Editing a nanobody against ubiquitin-conjugating enzyme E2 2

The target was ubiquitin-conjugating enzyme E2 2: MSSTAHRRLLQEYRTLTNNPPDGISAGPISEDDMLHWEAIIQGPEGTPFEGGVYPAELKFPKDYPLAPPTMRFVGCEVWHPNVYPSGLVCISILHPPGDDPNHYEHASERWSPIQSVEKILISVMSMLAEPNDESPANVEAAKMWRERRQEYDGRVKNNVKEMLGL

The starting nanobody, numbered sequentially rather than by an antibody scheme, was: QVQLVESGGGLVQAGGSLRLSCAASGSIFKIYAFGWYRQAPGKQRELVAVIDTNGDPYYADSVEGRSTISSDNAKNTVYLQLSSLKPEDTAVYYCNAERDASDGSGPNEEYWGQGTQVTVSS

Predicted complex (target, then binder):
Amino acid sequence: MSSTAHRRLLQEYRTLTNNPPDGISAGPISEDDMLHWEAIIQGPEGTPFEGGVYPAELKFPKDYPLAPPTMRFVGCEVWHPNVYPSGLVCISILHPPGDDPNHYEHASERWSPIQSVEKILISVMSMLAEPNDESPANVEAAKMWRERRQEYDGRVKNNVKEMLGL
Amino acid sequence: QVQLVESGGGLVQAGGSLRLSCAASGSIFKIYAFGWYRQAPGKQRELVAVIDTNGDPYYADSVEGRSTISSDNAKNTVYLQLSSLKPEDTAVYYCNAERDASDGSGPNEEYWGQGTQVTVSS
């Protein structure tokens, strides 16, 4: 019998498969391990990421959905204020409850049990288009994005060219 | 607007049981997921249990096997039954109600109660 986390993730996988949002796909790497998924995110149009295809891994806790997964871009550089150099994604929806240093009344974008893999991936696409540099995961990328935007765009676009073999 | 009022807290001996209640105002009870959170002194608020809009319960490891979350739609009330209480269960317990934003964008709707104190003595 599946755990409650496995049952919830199977439901989410079926929903994603039946109604995939544009530019994202995700599912378990192996049907034997529902707690470890792969995802693919297309770079949003109108951004320097356009044309890029960004693989990522998600690792789910056994008490999902009470706690969020971690998400890490793999295989290529994602130069972005909210992505650690290791590829780990740092946005509020992926922060466990109680880890948000700001306990403002607006905390509904933090992780909660009604969030889903679909919402995480949509939030990551939004993050790519609109960085948040208030508490950056990559200080150098945030500084470049803020102060040298053309260089930032150039580096991201060059990464896309290398990704595609151009 | 949804108002949440917790009750049922108090002082209890270790090994005892309590039932916490969360009465919700408003007539739209069934479209919210309800959760119980707790916060011990000097610690961050942590999730204890959730009952989603389908009635499926989820429990934190710390209370798995000794807690039950349930709802009564007729009374607009969510319950958390705690048994085999331990001193580490001492905390203020908060009820939470949450659902997706009505237009599908922006932050979720979220409401909190004022909390009820649970104290477990050794």

All structures and binding effects described here were predicted by a model, and none was measured in an experiment.

We began with Pro57→Val/Asp100→Tyr in the binder, a pair expected to reduce affinity. Pro57, in CDR2, had no stable partner, while Asp100, in CDR3, formed a salt bridge with the target's Lys119. The variant could not be placed reliably on the target. Removing the charge opposite that lysine was a plausible cause, though losing a rigid proline may also have mattered. The starting design remained the parent.

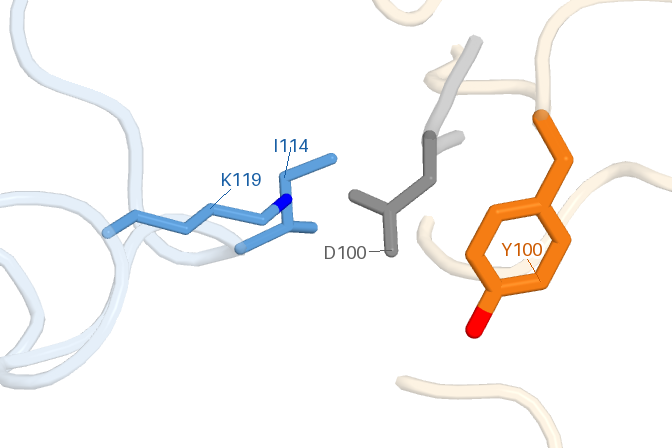
Asp100→Tyr overlaid on the parent's pose near target Ile114 and Lys119, with the old side chain gray, the new one orange and target residues blue. These views use one predicted model apiece and draw its polar contacts as dashes; some don't hold up in repeat predictions, and the text doesn't count them.

Round two, Ala33→Thr, gave a predicted gain. In CDR1, the small alanine had only grazed the target's Ile114, whereas threonine rested against it. The branched side chain probably filled space beside this hydrophobic loop residue that alanine left open. Thr33 was carried forward.

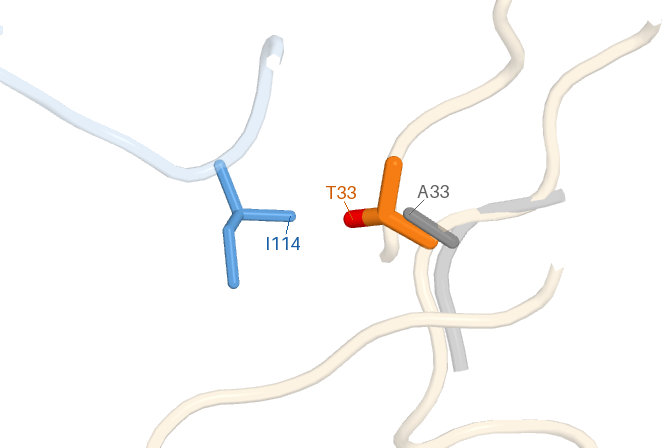
Ala33→Thr beside the target's Ile114.

Next came Tyr58→Phe, which outperformed the new parent in silico. Both rings lay against the same patch, from Thr4 and Arg8 on a target helix to Pro65 and Leu66 in a loop. This CDR2 edit removed only a hydroxyl, and the unchanged contacts did not explain the advantage. Phe58 joined Thr33 in the parent.

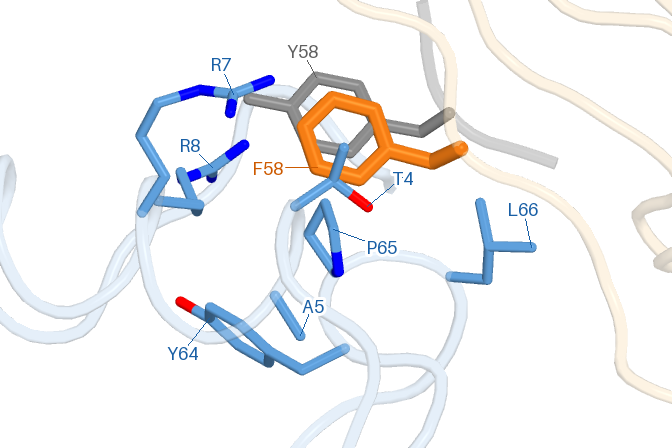
Tyr58→Phe among target Thr4, Arg8, Pro65, Leu66 and their neighbours.

In round four, Asn108→Pro left predicted affinity about the same. The CDR3 asparagine had leaned on the target's Ile114, and proline kept that contact while reaching Ala107. Elsewhere, the binder's Gln44 met target Asp99, and its Glu110 hydrogen-bonded to the backbone of target Ala107. The added contacts brought no net benefit, so the edit was set aside.

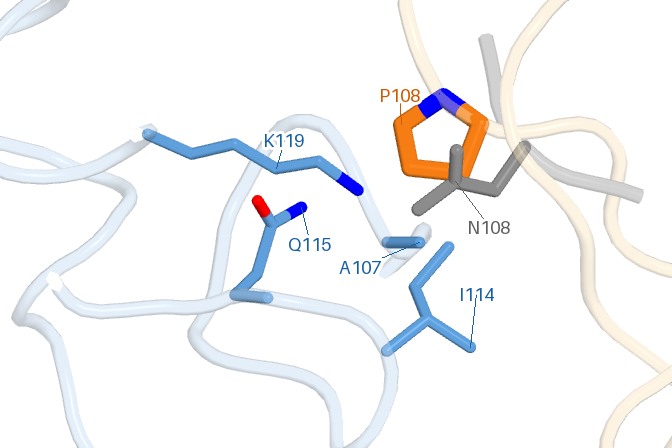
Asn108→Pro with target Ala107, Ile114, Gln115 and Lys119.

Glu98→Ile, in round five, was predicted to bind far worse. This CDR3 glutamate had hydrogen-bonded to the target's Ser112 while lying against Ile114. Isoleucine could offer a hydrophobic surface but no side-chain hydrogen bond, and no dependable binding arrangement emerged. The polar end of glutamate appeared to matter, and the parent kept it.

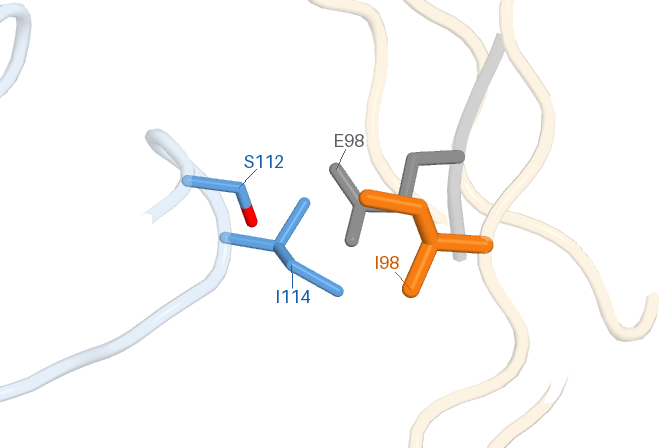
Glu98→Ile near target Ser112 and Ile114.

Round six tried Asp56→Arg and produced a large predicted loss. In the parent, this CDR2 aspartate formed a salt bridge with Arg7 on the target helix. The edit put a longer, positive side chain opposite a positive partner, and the complex became uncertain. Repulsion or crowding could have accounted for that. Asp56 stayed.

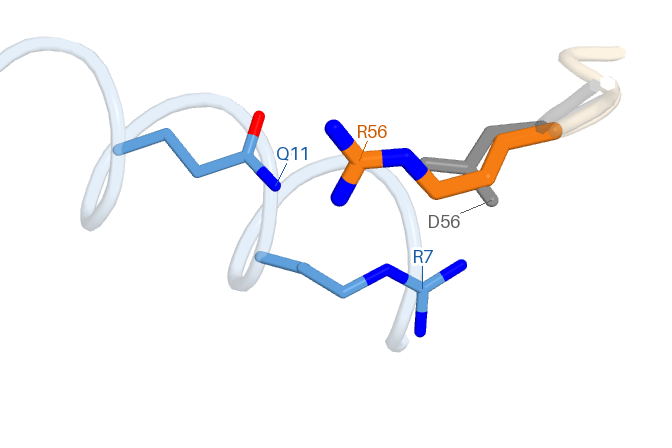
Asp56→Arg overlaid on the parent's pose, with target Arg7 and Gln11.

Round seven, Asn54→Leu/Asp56→Glu, underperformed in silico. In CDR2, leucine brushed the target's Gln11 just as asparagine had, and glutamate preserved the salt bridge to Arg7. However, the binder's Phe58 lost contact with target Arg8. The longer acid may have nudged the loop, but the exposed leucine could also have contributed. Neither edit was kept.

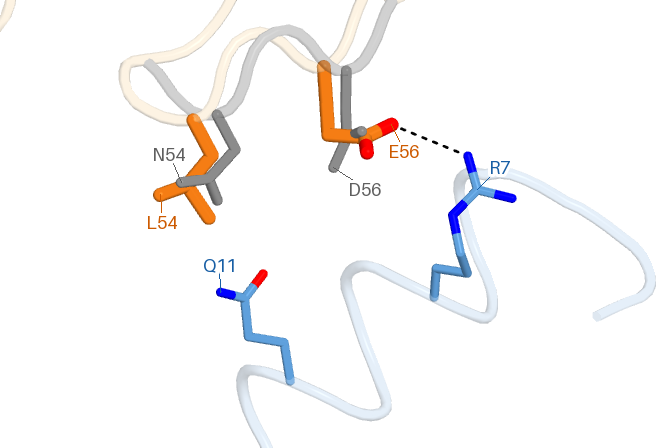
Asn54→Leu/Asp56→Glu facing target Arg7 and Gln11.

The following pair, Val50→Leu/Asp56→Gly, was expected to reduce affinity sharply. Val50, in CDR2, had nestled against the target's Leu66 and Pro113, while Asp56 paired with Arg7. The variant had no trustworthy placement. Leucine may have overfilled a snug hydrophobic site, and glycine both removed a charge and could have loosened the loop. Their effects could not be separated, and both were discarded.

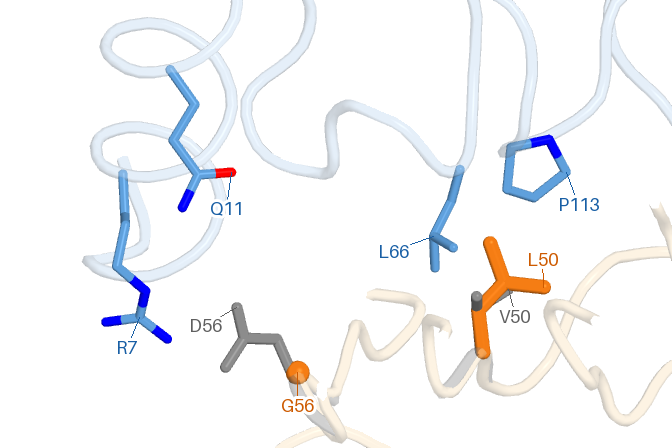
Val50→Leu/Asp56→Gly overlaid on the parent's pose, with target Arg7, Gln11, Leu66 and Pro113.

In round nine, Glu98→Leu brought a large predicted loss. Where glutamate had engaged the target's Ser112 and Ile114, leucine left the binding arrangement unresolved. Leucine and isoleucine branch at different points yet fared alike, which suggested that the missing carboxylate mattered more than the shape of its replacement. The parent was unchanged.

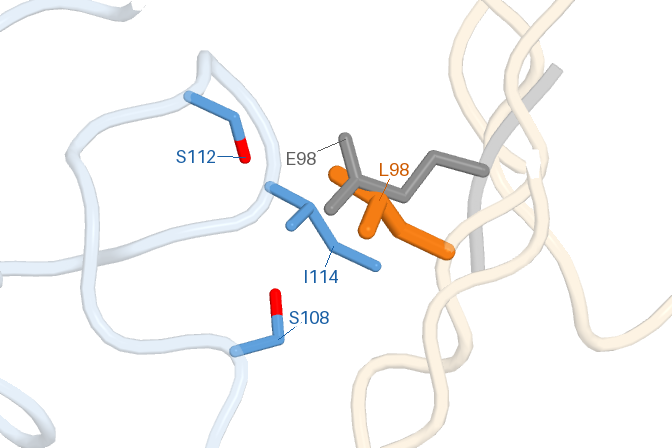
Glu98→Leu with target Ser108, Ser112 and Ile114.

Round ten combined Asn54→Gly/Glu110→Phe and was predicted to bind worse. Glycine gave up a faint contact with the target's Gln11. In CDR3, Glu110 had only skimmed target Tyr104, and phenylalanine settled against target Glu105 instead. An acidic neighbour may have offered little to a hydrophobic ring, or glycine may have made CDR2 too flexible. The pair was dropped.

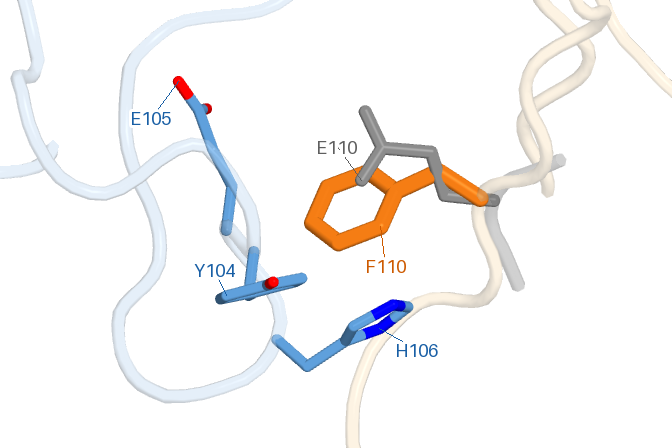
Glu110→Phe alongside target Tyr104, Glu105 and His106.

Round eleven, Phe58→Tyr/Asn108→Pro, was expected to enhance affinity greatly. Tyrosine covered the same target residues as phenylalanine: Thr4, Arg8, Pro65 and Leu66. Proline retained asparagine's contact with target Ile114 and added Ala107 and Ser108. The binder's framework also engaged a target loop, with Tyr37 against Tyr104, Gln39 hydrogen-bonded to the backbone of Pro101, and Gln44 against Asp99.

The earlier rounds made this result instructive. Proline had been neutral alongside Phe58, and tyrosine had trailed phenylalanine alongside Asn108, so the predicted gain depended on the combination. Perhaps a stiffer CDR3 and the restored hydroxyl together favored a seating that brought the framework closer. The parent now carried Thr33, Pro108 and the original Tyr58.

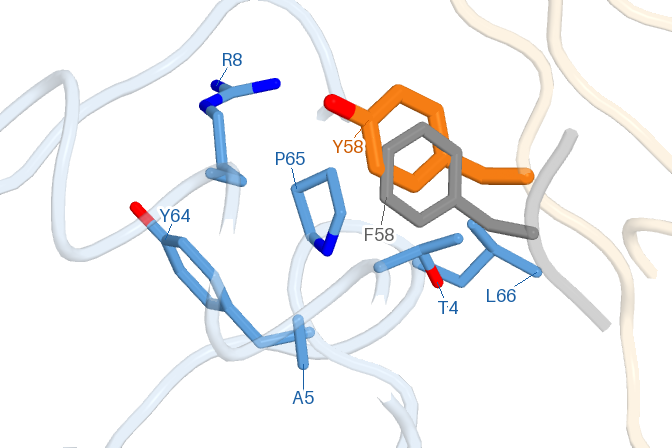
Phe58→Tyr among target Thr4, Arg8, Pro65, Leu66 and their neighbours.

On that background, Asp56→Asn/Arg99→Lys underperformed by a wide margin in silico. Asp56 now made only glancing contact with the target's Arg7 and Gln11, as did Arg99, in CDR3, with Ile114. The variant yielded no reliable complex. Neutralizing an acid near Arg7 could have hurt, but this round alone could not assign the loss to either edit. Both were rejected.

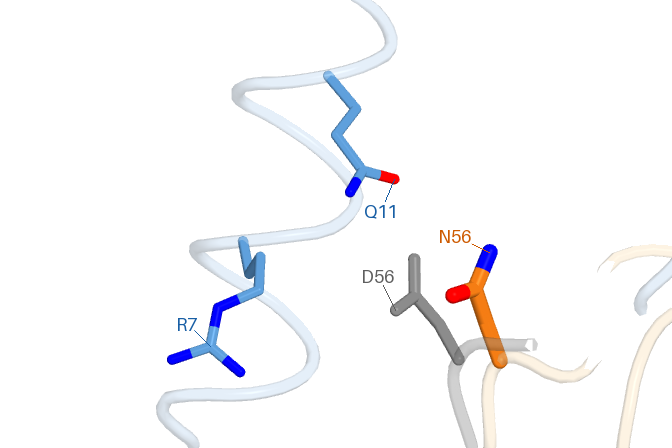
Asp56→Asn near target Arg7 and Gln11.

Round thirteen, Gly106→Asp, was a predicted loss and was not kept. Neither residue at this CDR3 position made lasting contact with the target, so the interface offered no direct explanation. Glycine can adopt backbone angles that are costly for other residues, and the loop may have relied on that freedom.

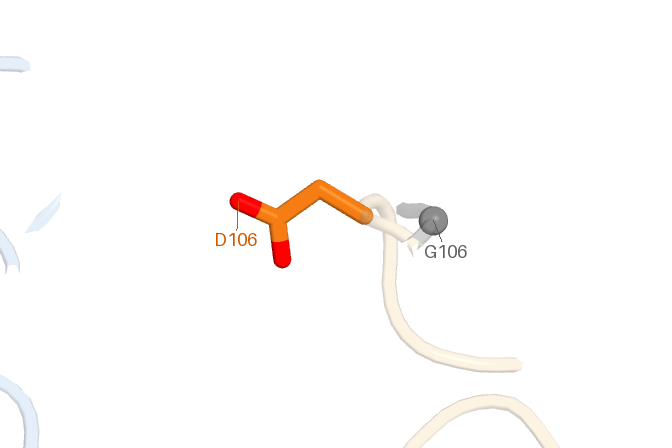
Gly106→Asp, with no target residue close enough to be drawn.

Next door, Ser105→Leu was predicted to bind far worse. Neither serine nor leucine engaged the target steadily, but contacts shifted elsewhere. The binder's Gln44 picked up target Gly98, while its Tyr37 lost target Tyr104 and its Pro108 lost target Ser108. This suggested that a bulky hydrophobic residue altered the loop's shape or seating from a distance. Ser105 was retained.

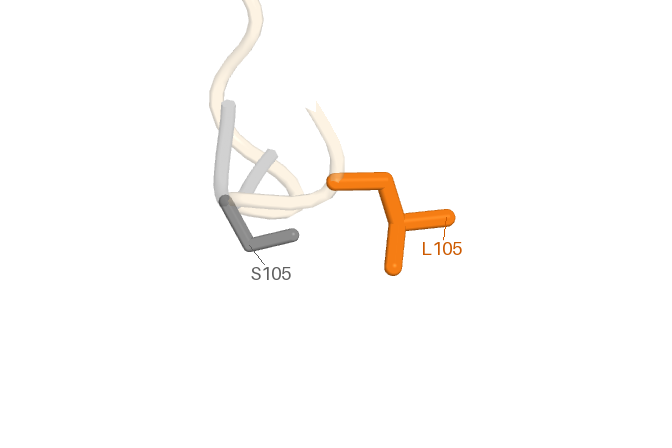
Ser105→Leu with the parent overlaid on the variant's pose and no target residue near enough to show.

Round fifteen made the single edit Arg99→Lys, and the predicted loss was large. Arginine had only brushed the target's Ile114, yet with lysine the binder found no convincing position. Positive charge alone was evidently insufficient, and arginine's broader hydrogen-bonding group may have supported CDR3 itself. This edit could have accounted for round twelve, leaving the effect of Asn56 unknown. Arg99 stayed.

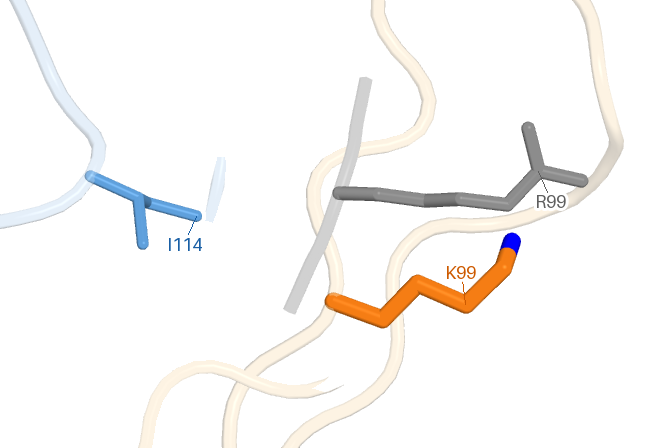
Arg99→Lys beside the target's Ile114.

Gly104→Ile, in round sixteen, was expected to reduce affinity severely. The glycine had no persistent target partner, and the variant's placement was too uncertain to interpret. A bulky, branched residue might have prevented a turn that CDR3 needed, although the contacts could not establish this. The parent kept its glycine.

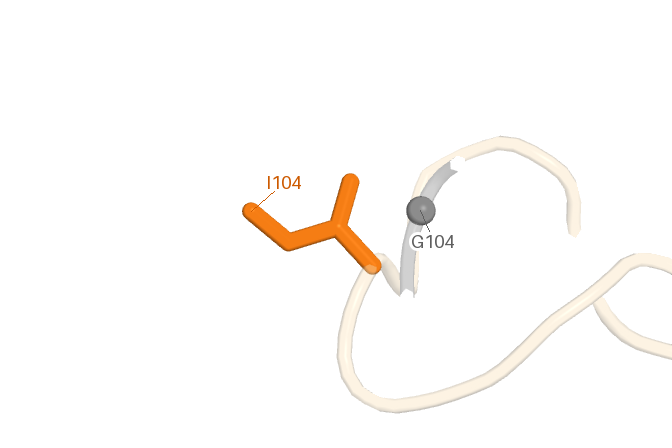
Gly104→Ile overlaid on the parent's pose, with no target residue within drawing range.

Round seventeen applied Glu98→Ile to the current parent, and it greatly underperformed in silico. By now the glutamate formed a salt bridge with the target's Arg110, in addition to its hydrogen bond with Ser112 and its contact with Ile114. Isoleucine could supply neither polar interaction and again gave no credible complex. The broader interface apparently could not compensate, and Glu98 remained.

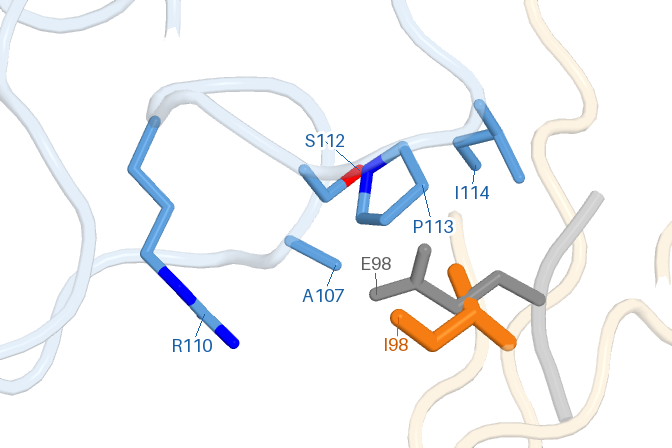
Glu98→Ile among target Ala107, Arg110, Ser112, Pro113 and Ile114.

In round eighteen, Tyr59→Ser was predicted to bind much worse. Both residues at this CDR2 position only grazed the target's Leu66, but in the variant the binder's Asp61 came close to target Asp63. Removing the ring may have let this stretch shift and brought the negative charges together. The edit was not adopted.

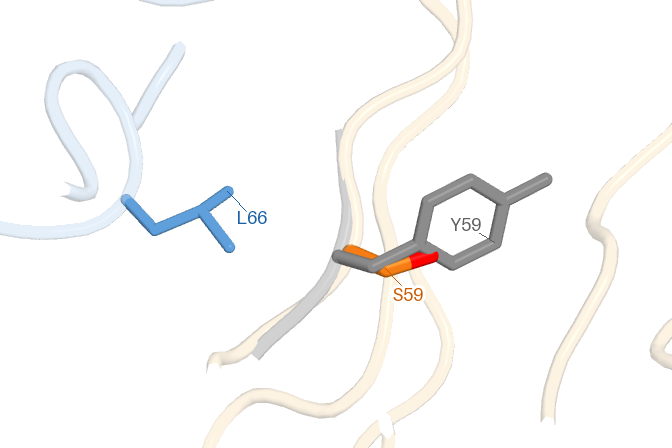
Tyr59→Ser next to the target's Leu66.

The best design overall came from round eleven. It differed from the start only by Ala33→Thr/Asn108→Pro, had a confidently modelled interface, and was predicted to bind far better than the starting nanobody.

Its sequence was: QVQLVESGGGLVQAGGSLRLSCAASGSIFKIYTFGWYRQAPGKQRELVAVIDTNGDPYYADSVEGRSTISSDNAKNTVYLQLSSLKPEDTAVYYCNAERDASDGSGPPEEYWGQGTQVTVSS

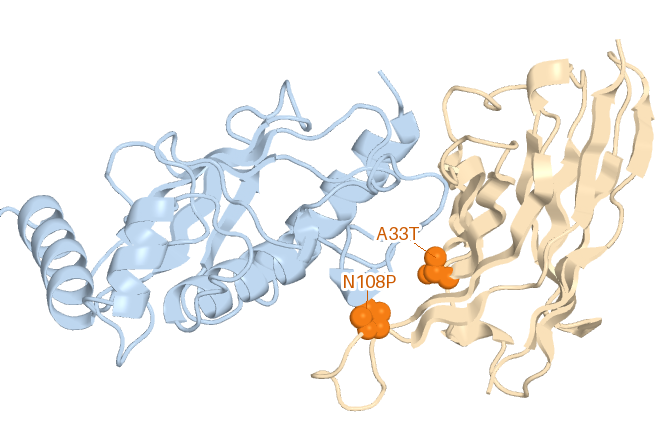
The whole final complex, with the target pale blue, the binder pale orange and the side chains from Ala33→Thr/Asn108→Pro as orange spheres.

What did this target want from a binder? The predictions favored compact side chains around its hydrophobic loop residues. The binder's Thr33 and Pro108 met target Ile114, Leu47 and Val50 covered target Pro113, and an aromatic ring at position 58 spanned target Thr4, Arg8, Pro65 and Leu66. Positions 58 and 108 were best chosen together, with tyrosine and proline the preferred pair.

The predictions also favored acids facing the target's basic residues. The clearest case was the binder's Glu98, which engaged Arg110 and Ser112. Its Glu110 also paired with Arg110, its Asp100 paired with Lys119, and its Asp56 lay near Arg7. The framework extended the modelled interface, with Tyr37, Arg45 and Trp112 around target Tyr104 and with Gln39 and Gln44 hydrogen-bonding to the same loop's backbone, though no edit tested those positions.

The changes to avoid, according to the predictions, were hydrophobic replacements for the binder's Glu98, a positive charge at position 56, and casual edits to residues that seemed idle. Tyr59, Arg99, Gly104, Ser105 and Gly106 had little or no contact with the target, yet the replacement tried at each lowered predicted affinity, possibly because they shaped the loops that carried the interface.